Substitutions in a minibinder against proteasome assembly chaperone 3

The target is proteasome assembly chaperone 3 from Schistosomatidae.

Target sequence: MNLPAVFKSTLELPVAGFTVTVVQIEFSDHLMVLISRNGMIGDIVLSQKSNLPTVNGHVSHDLDTRTLFGPDKLNTCLITRLITKILDTSKTILVSTDFKEEICFSDTQLICDVLKNIRST

Starting binder sequence: MSEEERKQKAKRDFVERFNSGGEPSEEEVEKNIAANIALLMAIMDKVKRPELSPEEIVERTIEKLRVITDDEELIEEIREGLLEVLRRIS

Modelled complex:
């Protein structure tokens, strides 16, 4: 069994006005992303692509998201959906966040830029 | 108590193991990140391998966690916390 690849980076979110630690752990079949402001134990949201054919003949690329641990929070689910779309990976993604603030698309894009740099190296 | 309430209480109890109250120090933040990662790995294992016992999941998680930290005291605290959480939500 190969050990997972672990990467850790710190990122300032200019619109939100705080710094997060972004941790990525990549396994063969899934990706874990922790976005931590304060090192608190956060919620856990799973995201995976749906490949089920639609009745209209299109192949669906919809994202199925669900909270595995913690309350269903719109903020964590939205961040998870955005990350999954931007990274464009077939792997299942787990995302955990420990902040209550909604972050805008531009800050989410910066997080994804960090995650993309990890994947390209 | 509903299953959802049980899961929420188990989460709170796990969080309280690693939060000292108030603003965490830098050292506490690093330890909590390790605990968070361990929880993510354990929950994913439970989803992917529902047949595994809490004990099996915890040991699998601890093996991977040693890549991230060599703090044996922290590892044992995480082991105890994960086992409690997984038993309560199984």
């Amino acid at each position: 069994m190969n050990l997972p690849a672990v990467f850790k980076s710190t990122l300032e979110l200019p619109v939100a006005g705080f710094t997060v630690t972004v941790v990525q752990i990549e396994f063969s079949d899934h990706l874990m992303v922790l976005i931590s402001r304060n090192g608190m134990i956060g919620d856990i949201v799973l995201s995976q692509k749906s490949n089920l054919p639609t009745v209209n003949g299109h192949v669906s690329h919809d994202l199925d998201t669900r909270t595995l641990f913690g309350p269903d929070k719109l903020n964590t689910c939205l961040i998870t959906r955005l990350i999954t779309k931007i990274l464009d990976t077939s792997k299942t993604i787990l995302v955990s966040t420990d902040f209550k603030e909604e972050i805008c698309f531009s800050d989410t894009q910066l997080i994804c830029d960090v995650l993309k740099n990890i994947r390209s190296t | 108590m509903s299953e959802e309430e049980r899961k929420q209480k188990a989460k709170r109890d796990f969080v309280e193991r690693f939060n000292s109250g108030g603003e965490p120090s830098e050292e506490e933040v690093e330890k909590n990140i390790a605990a968070n990662i361990a929880l993510l790995m354990a929950i994913m294992d439970k989803v992917k391998r529902p047949e595994l016992s809490p004990e099996e999941i915890v040991e699998r998680t601890i093996e991977k966690l040693r890549v991230i930290t060599d703090d044996e005291e922290l590892i044992e605290e995480i082991r105890e916390g994960l086992l409690e959480v997984l038993r309560r939500i199984s």

All structures and binding outcomes here come from computed models of the complex, not from measurements.

Q: The binder's Pro24 grazes target Asn38, while its Asn36 lies against target Leu34 and Ile41 and hydrogen-bonds to the Met40 backbone. What do P24E and N36D do together?

A: The design badly underperforms the starting binder in silico, with no reliable docking. Burying a charge at 36 and losing an amide donor could be responsible, but the substitutions are not separated.

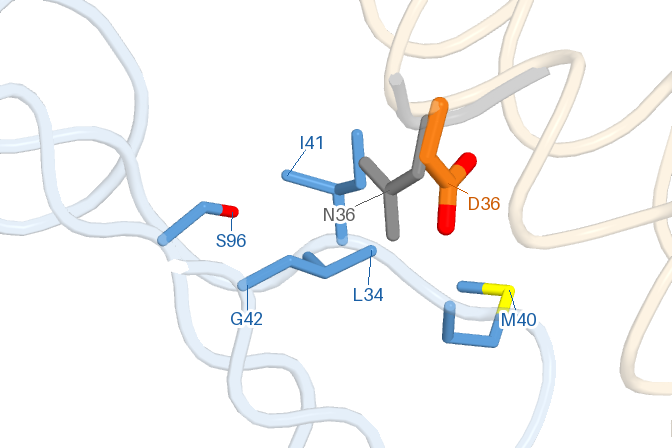
N36D near target Leu34, Met40 and Ile41, with the old side chain gray, the new one orange and target residues blue. In every panel, a dashed line is a polar contact in that particular model; the text follows the consensus of the predictions, so the two can differ.

Q: Binder Asn32 touches target Gly39 and hydrogen-bonds to its backbone. How does N32E fare?

A: It is predicted to be very harmful, leaving the binding mode uncertain. A longer, charged side chain probably fits poorly so close to the target's backbone.

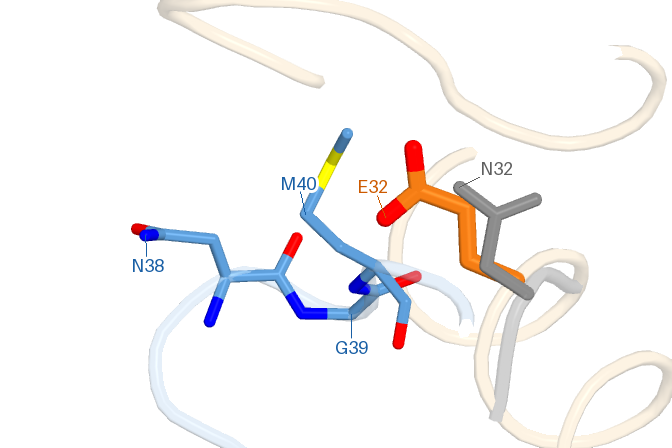
N32E, laid onto the earlier design's pose, beside target Asn38, Gly39 and Met40.

Q: Binder Lys48 forms a salt bridge with target Asp29, and binder Pro24 sits at the edge of target Asn38. What follows from P24H with K48N?

A: The pair is predicted to be harmless but is not kept. His24 brushes target Asn38 and Met40, and Asn48 loses the bridge, just reaching target His30. The bridge may be dispensable, or new contacts from binder Val15 and Asn19 may compensate.

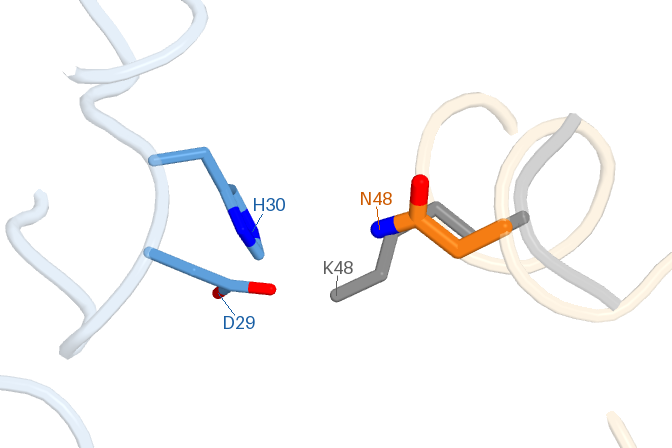
K48N beside target Asp29 and His30.

Q: Neither Glu23, in a binder loop, nor Val85, in its fourth helix, steadily touches the target. What about E23D with V85A?

A: In silico, the design matches the current lead, still the starting binder. Neither new residue engages the target, which probably explains the indifference.

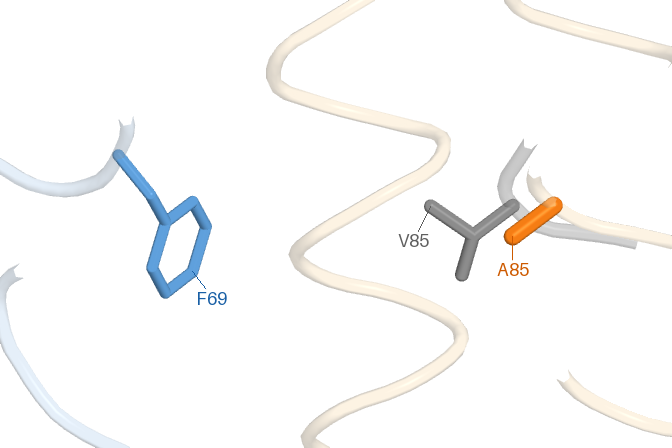
V85A with target Phe69.

Q: Leu40, in the binder's second helix, rests on target Met32, Ile44 and Ser96. What is the effect of L40E?

A: The prediction is that it is harmless, and the lead stands. Glu40 keeps those neighbors and adds target Leu94. Its methylenes may stand in for leucine, though the contacts do not explain why the charge is tolerated.

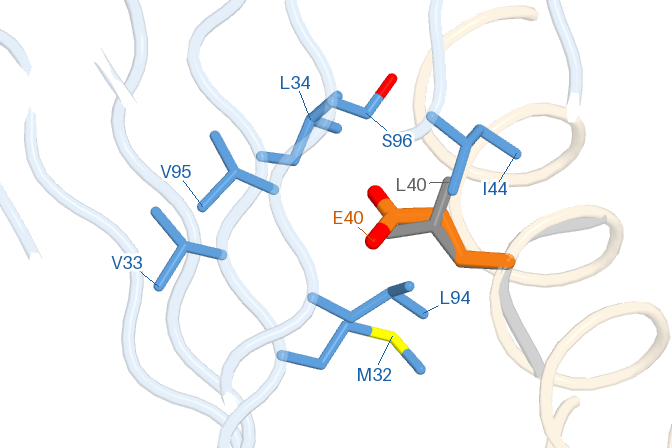
L40E among target Met32, Ile44, Leu94 and Ser96.

Q: Binder Ile37 leans on Ile25 in a target strand. How does I37H compare?

A: It underperforms severely in silico, and no dependable complex emerges. A polar ring is probably a poor match for this aliphatic surface.

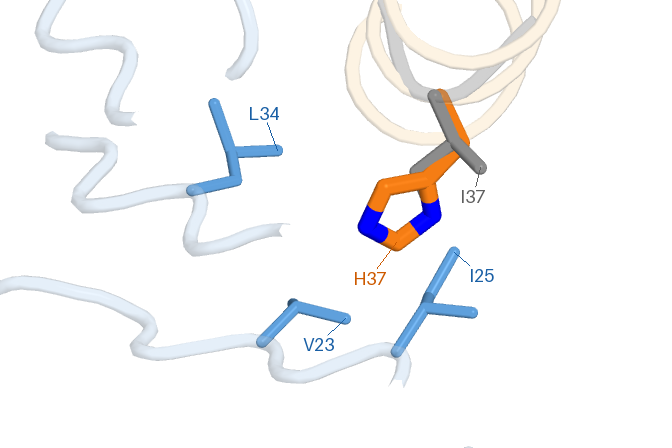
I37H near target Val23, Ile25 and Leu34.

Q: Asn19, in the binder's first helix, contacts target Met40. What does N19L do?

A: This substitution is predicted to be harmful. Leu19 still meets Met40, but binder Asn32 loses its bond to target Gly39, and binder Met44 leaves target Met32. Added hydrophobicity apparently does not offset a shift in fit.

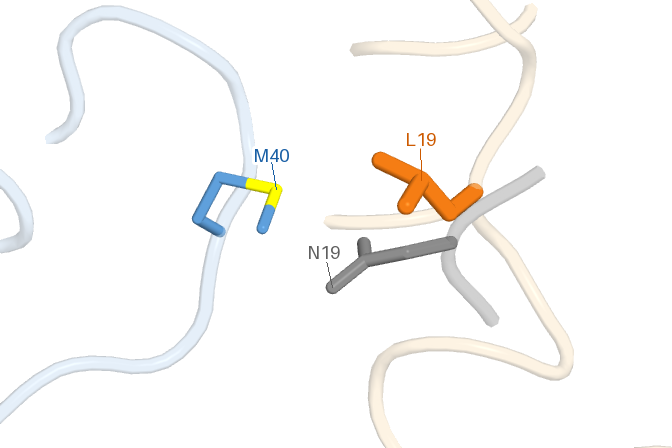
N19L beside target Met40.

Q: Binder Asn36 sits against target Leu34 and Ile41 while bonding to the Met40 backbone. What happens with N36I?

A: The design falls far below the lead in silico and finds no credible pose. Isoleucine is branched and has no side-chain hydrogen-bonding group. Together with the earlier aspartate design, this suggests a need for the neutral amide.

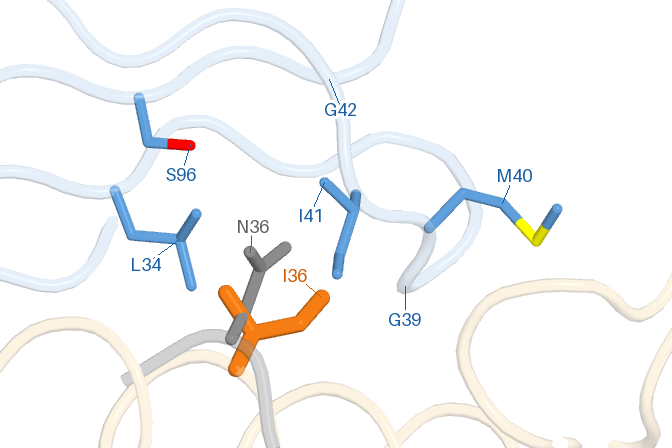
N36I among target Leu34, Gly39, Met40 and Ile41.

Q: Binder Ile33 touches target Thr21, and binder Leu39 touches target Ile41, Ile44 and Phe69. What comes of I33P with L39F?

A: Great harm is predicted, and the binder's placement becomes uncertain. Proline may distort the second helix and phenylalanine may crowd the interface, but neither can be singled out.

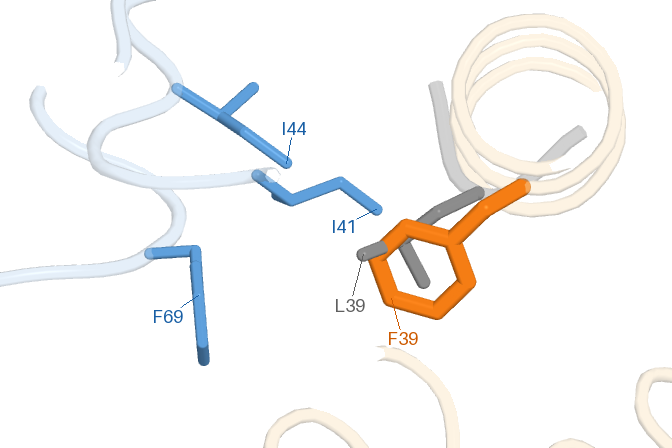
L39F near target Ile41, Ile44 and Phe69.

Q: Binder Lys11 lies along target Phe69, and binder Lys48 pairs with target Asp29. How do K11F and K48R perform together?

A: The design outperforms the lead in silico and replaces it. Phe11 meets Phe69, while Arg48 keeps the salt bridge and adds target His30. Binder Gln8 and Arg12 also reach Phe69, and Gln8 bonds to the target's Leu68 backbone, though Asn36 loses its bond to target Met40. Aromatic packing plausibly helps, but this comparison cannot divide the credit.

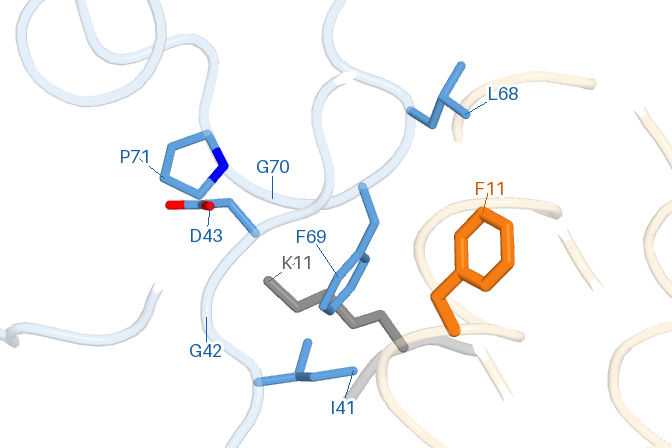
K11F near target Ile41, Leu68 and Phe69.

Q: In the current lead, Val15 touches target Ile41 and Phe69. What does V15I do?

A: It underperforms in silico and is dropped. Ile15 keeps the same partners, and binder Phe14 regains target Ile41, so the contacts do not explain the decline.

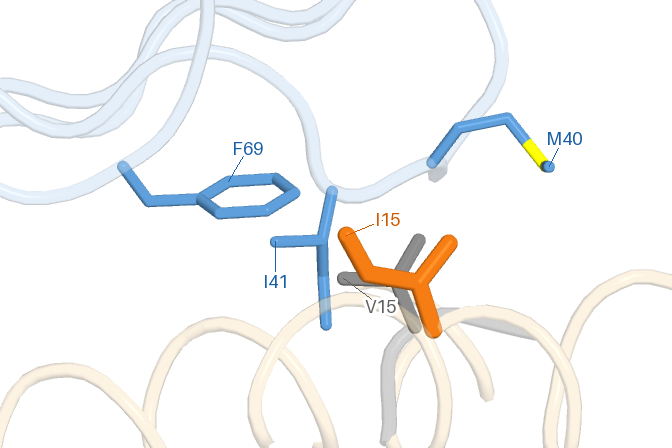
V15I beside target Met40, Ile41 and Phe69.

Q: The binder's loop residue Pro24 now rests against target Asn38. What is the result of P24R?

A: Predicted to be helpful, it is carried forward. Arg24 keeps that contact and hydrogen-bonds to the Asn38 backbone. Binder Phe11 reaches target Ile44, and Asn36 recovers its bond to target Met40. Arginine's long reach probably supplies a bond that proline cannot make and histidine did not.

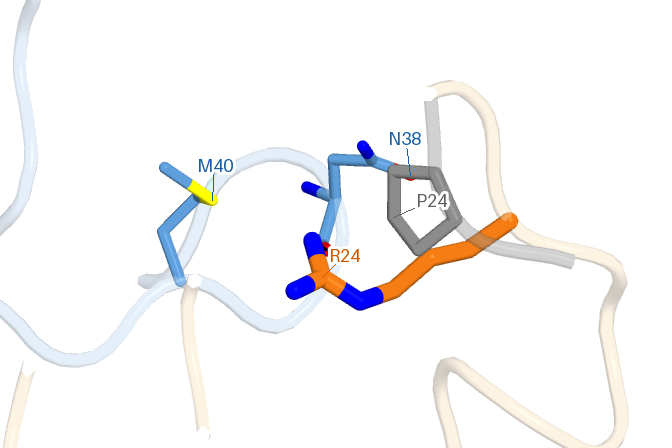
P24R beside target Asn38 and Met40.

Q: Binder Arg48 bridges to target Asp29 and touches His30. How does the reversion R48K fare?

A: It makes no appreciable difference in silico, so Arg48 stays. Lys48 retains the bridge without the His30 contact. Either cation seems adequate, which points to K11F as the likelier source of the earlier paired gain.

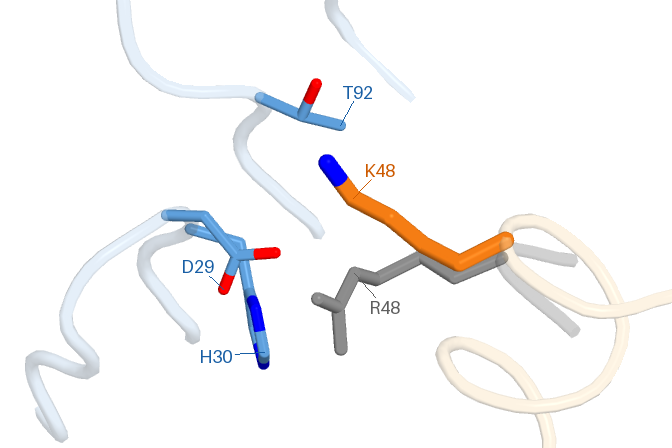
R48K near target Asp29, His30 and Thr92.

Q: Ala35, in the binder's second helix, has no lasting target contact. What does A35K bring?

A: The design outperforms the current lead in silico and takes its place. Lys35 makes no lasting contact either. Binder Leu39, Met44 and Ile68 pick up target Ile41, Leu46 and Val6, respectively, while other contacts lapse, including the bond from Asn32 to target Gly39. The effect appears indirect, and its cause is unclear.

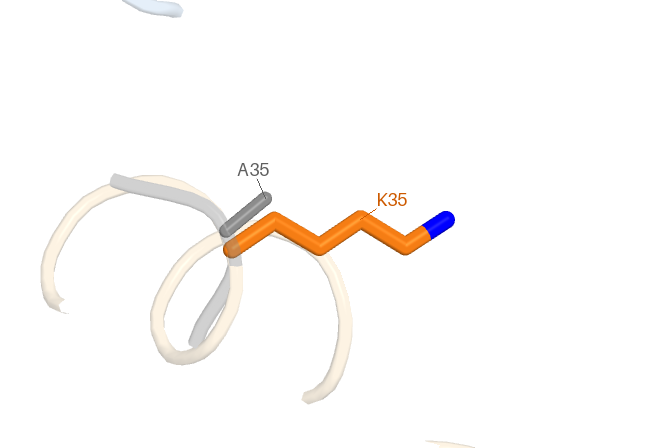
A35K, with no target residue close enough to be drawn.

Q: Binder Leu40 now nestles among target Met32, Leu34, Ile44, Leu94 and Ser96. What happens with L40W?

A: It is predicted to be strongly harmful. Trp40 trades Leu34, Leu94 and Ser96 for target Ile41 and Phe69, and binder Gln8 loses its hold on target Leu68, Phe69 and Gly70. Since glutamate was tolerated, bulk is the likely problem.

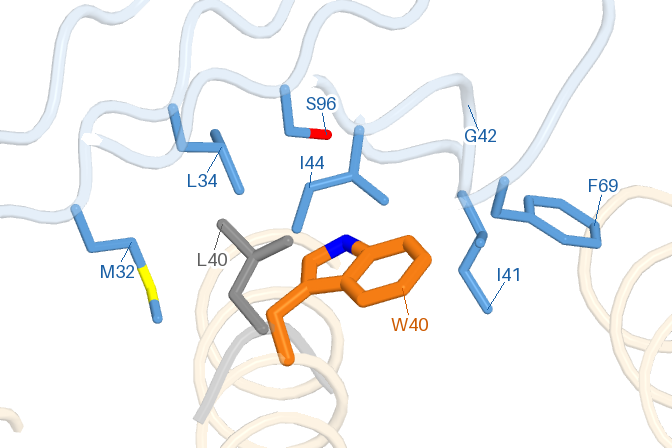
L40W among target Met32, Leu34, Ile41, Ile44 and Phe69.

Q: Binder Asn32 now touches target Gly39 without a hydrogen bond. How does N32S compare?

A: Computationally it is harmless, and the lead is unchanged. Ser32 keeps the contact, and binder Arg24 gains a bond to the Gly39 backbone. Given the glutamate result, this site seems to suit small, neutral residues.

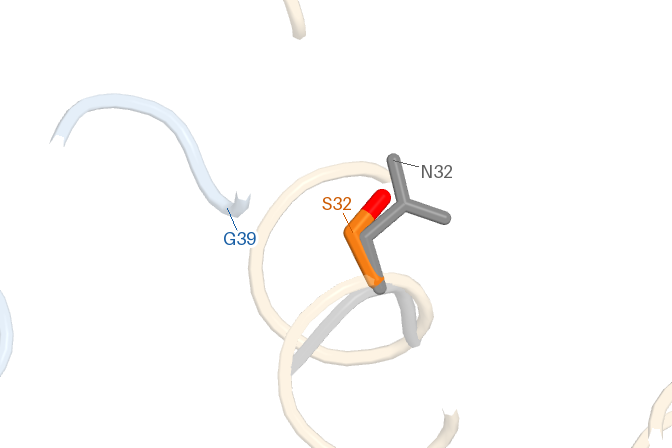
N32S beside target Gly39.

The best design overall carries K11F, P24R, A35K and K48R, and it far outperforms the starting binder in silico, with a confidently predicted interface.

Final binder sequence: MSEEERKQKAFRDFVERFNSGGERSEEEVEKNIAKNIALLMAIMDKVRRPELSPEEIVERTIEKLRVITDDEELIEEIREGLLEVLRRIS

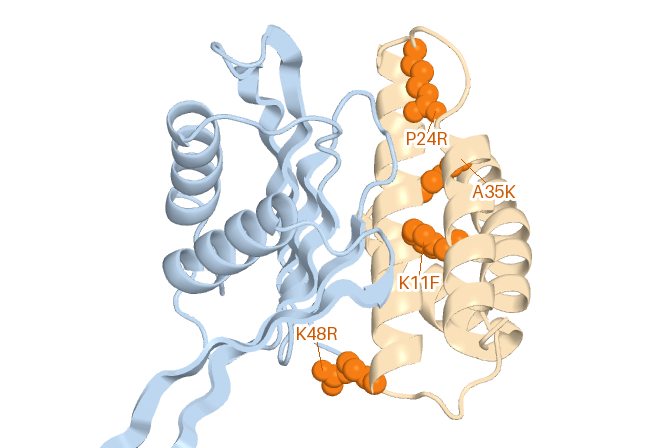
The final complex, with the target pale blue, the binder pale orange and side chains that differ from the start as orange spheres.

The predictions favor a binder whose second helix covers the target's largely hydrophobic strands through Ile33, Ile37, Leu40, Met41, Ile43 and Met44. Position 37 prefers its aliphatic side chain to histidine, and position 40 accepts leucine or glutamate but not bulky tryptophan. In the first helix, the models favor aromatic Phe11 against target Phe69 and Ile44, with compact Val15 beside target Ile41.

The target loop from Asn38 to Ile41 appears to want polar partners for its backbone: asparagine at binder positions 19 and 36, arginine at 24, and a small neutral residue at 32. Lysine and arginine serve equally opposite target Asp29, and Lys35 is favored without a steady contact. The predictions argue against glutamate at 32, isoleucine at 15 or 36, leucine at 19, and the pairs P24E with N36D and I33P with L39F.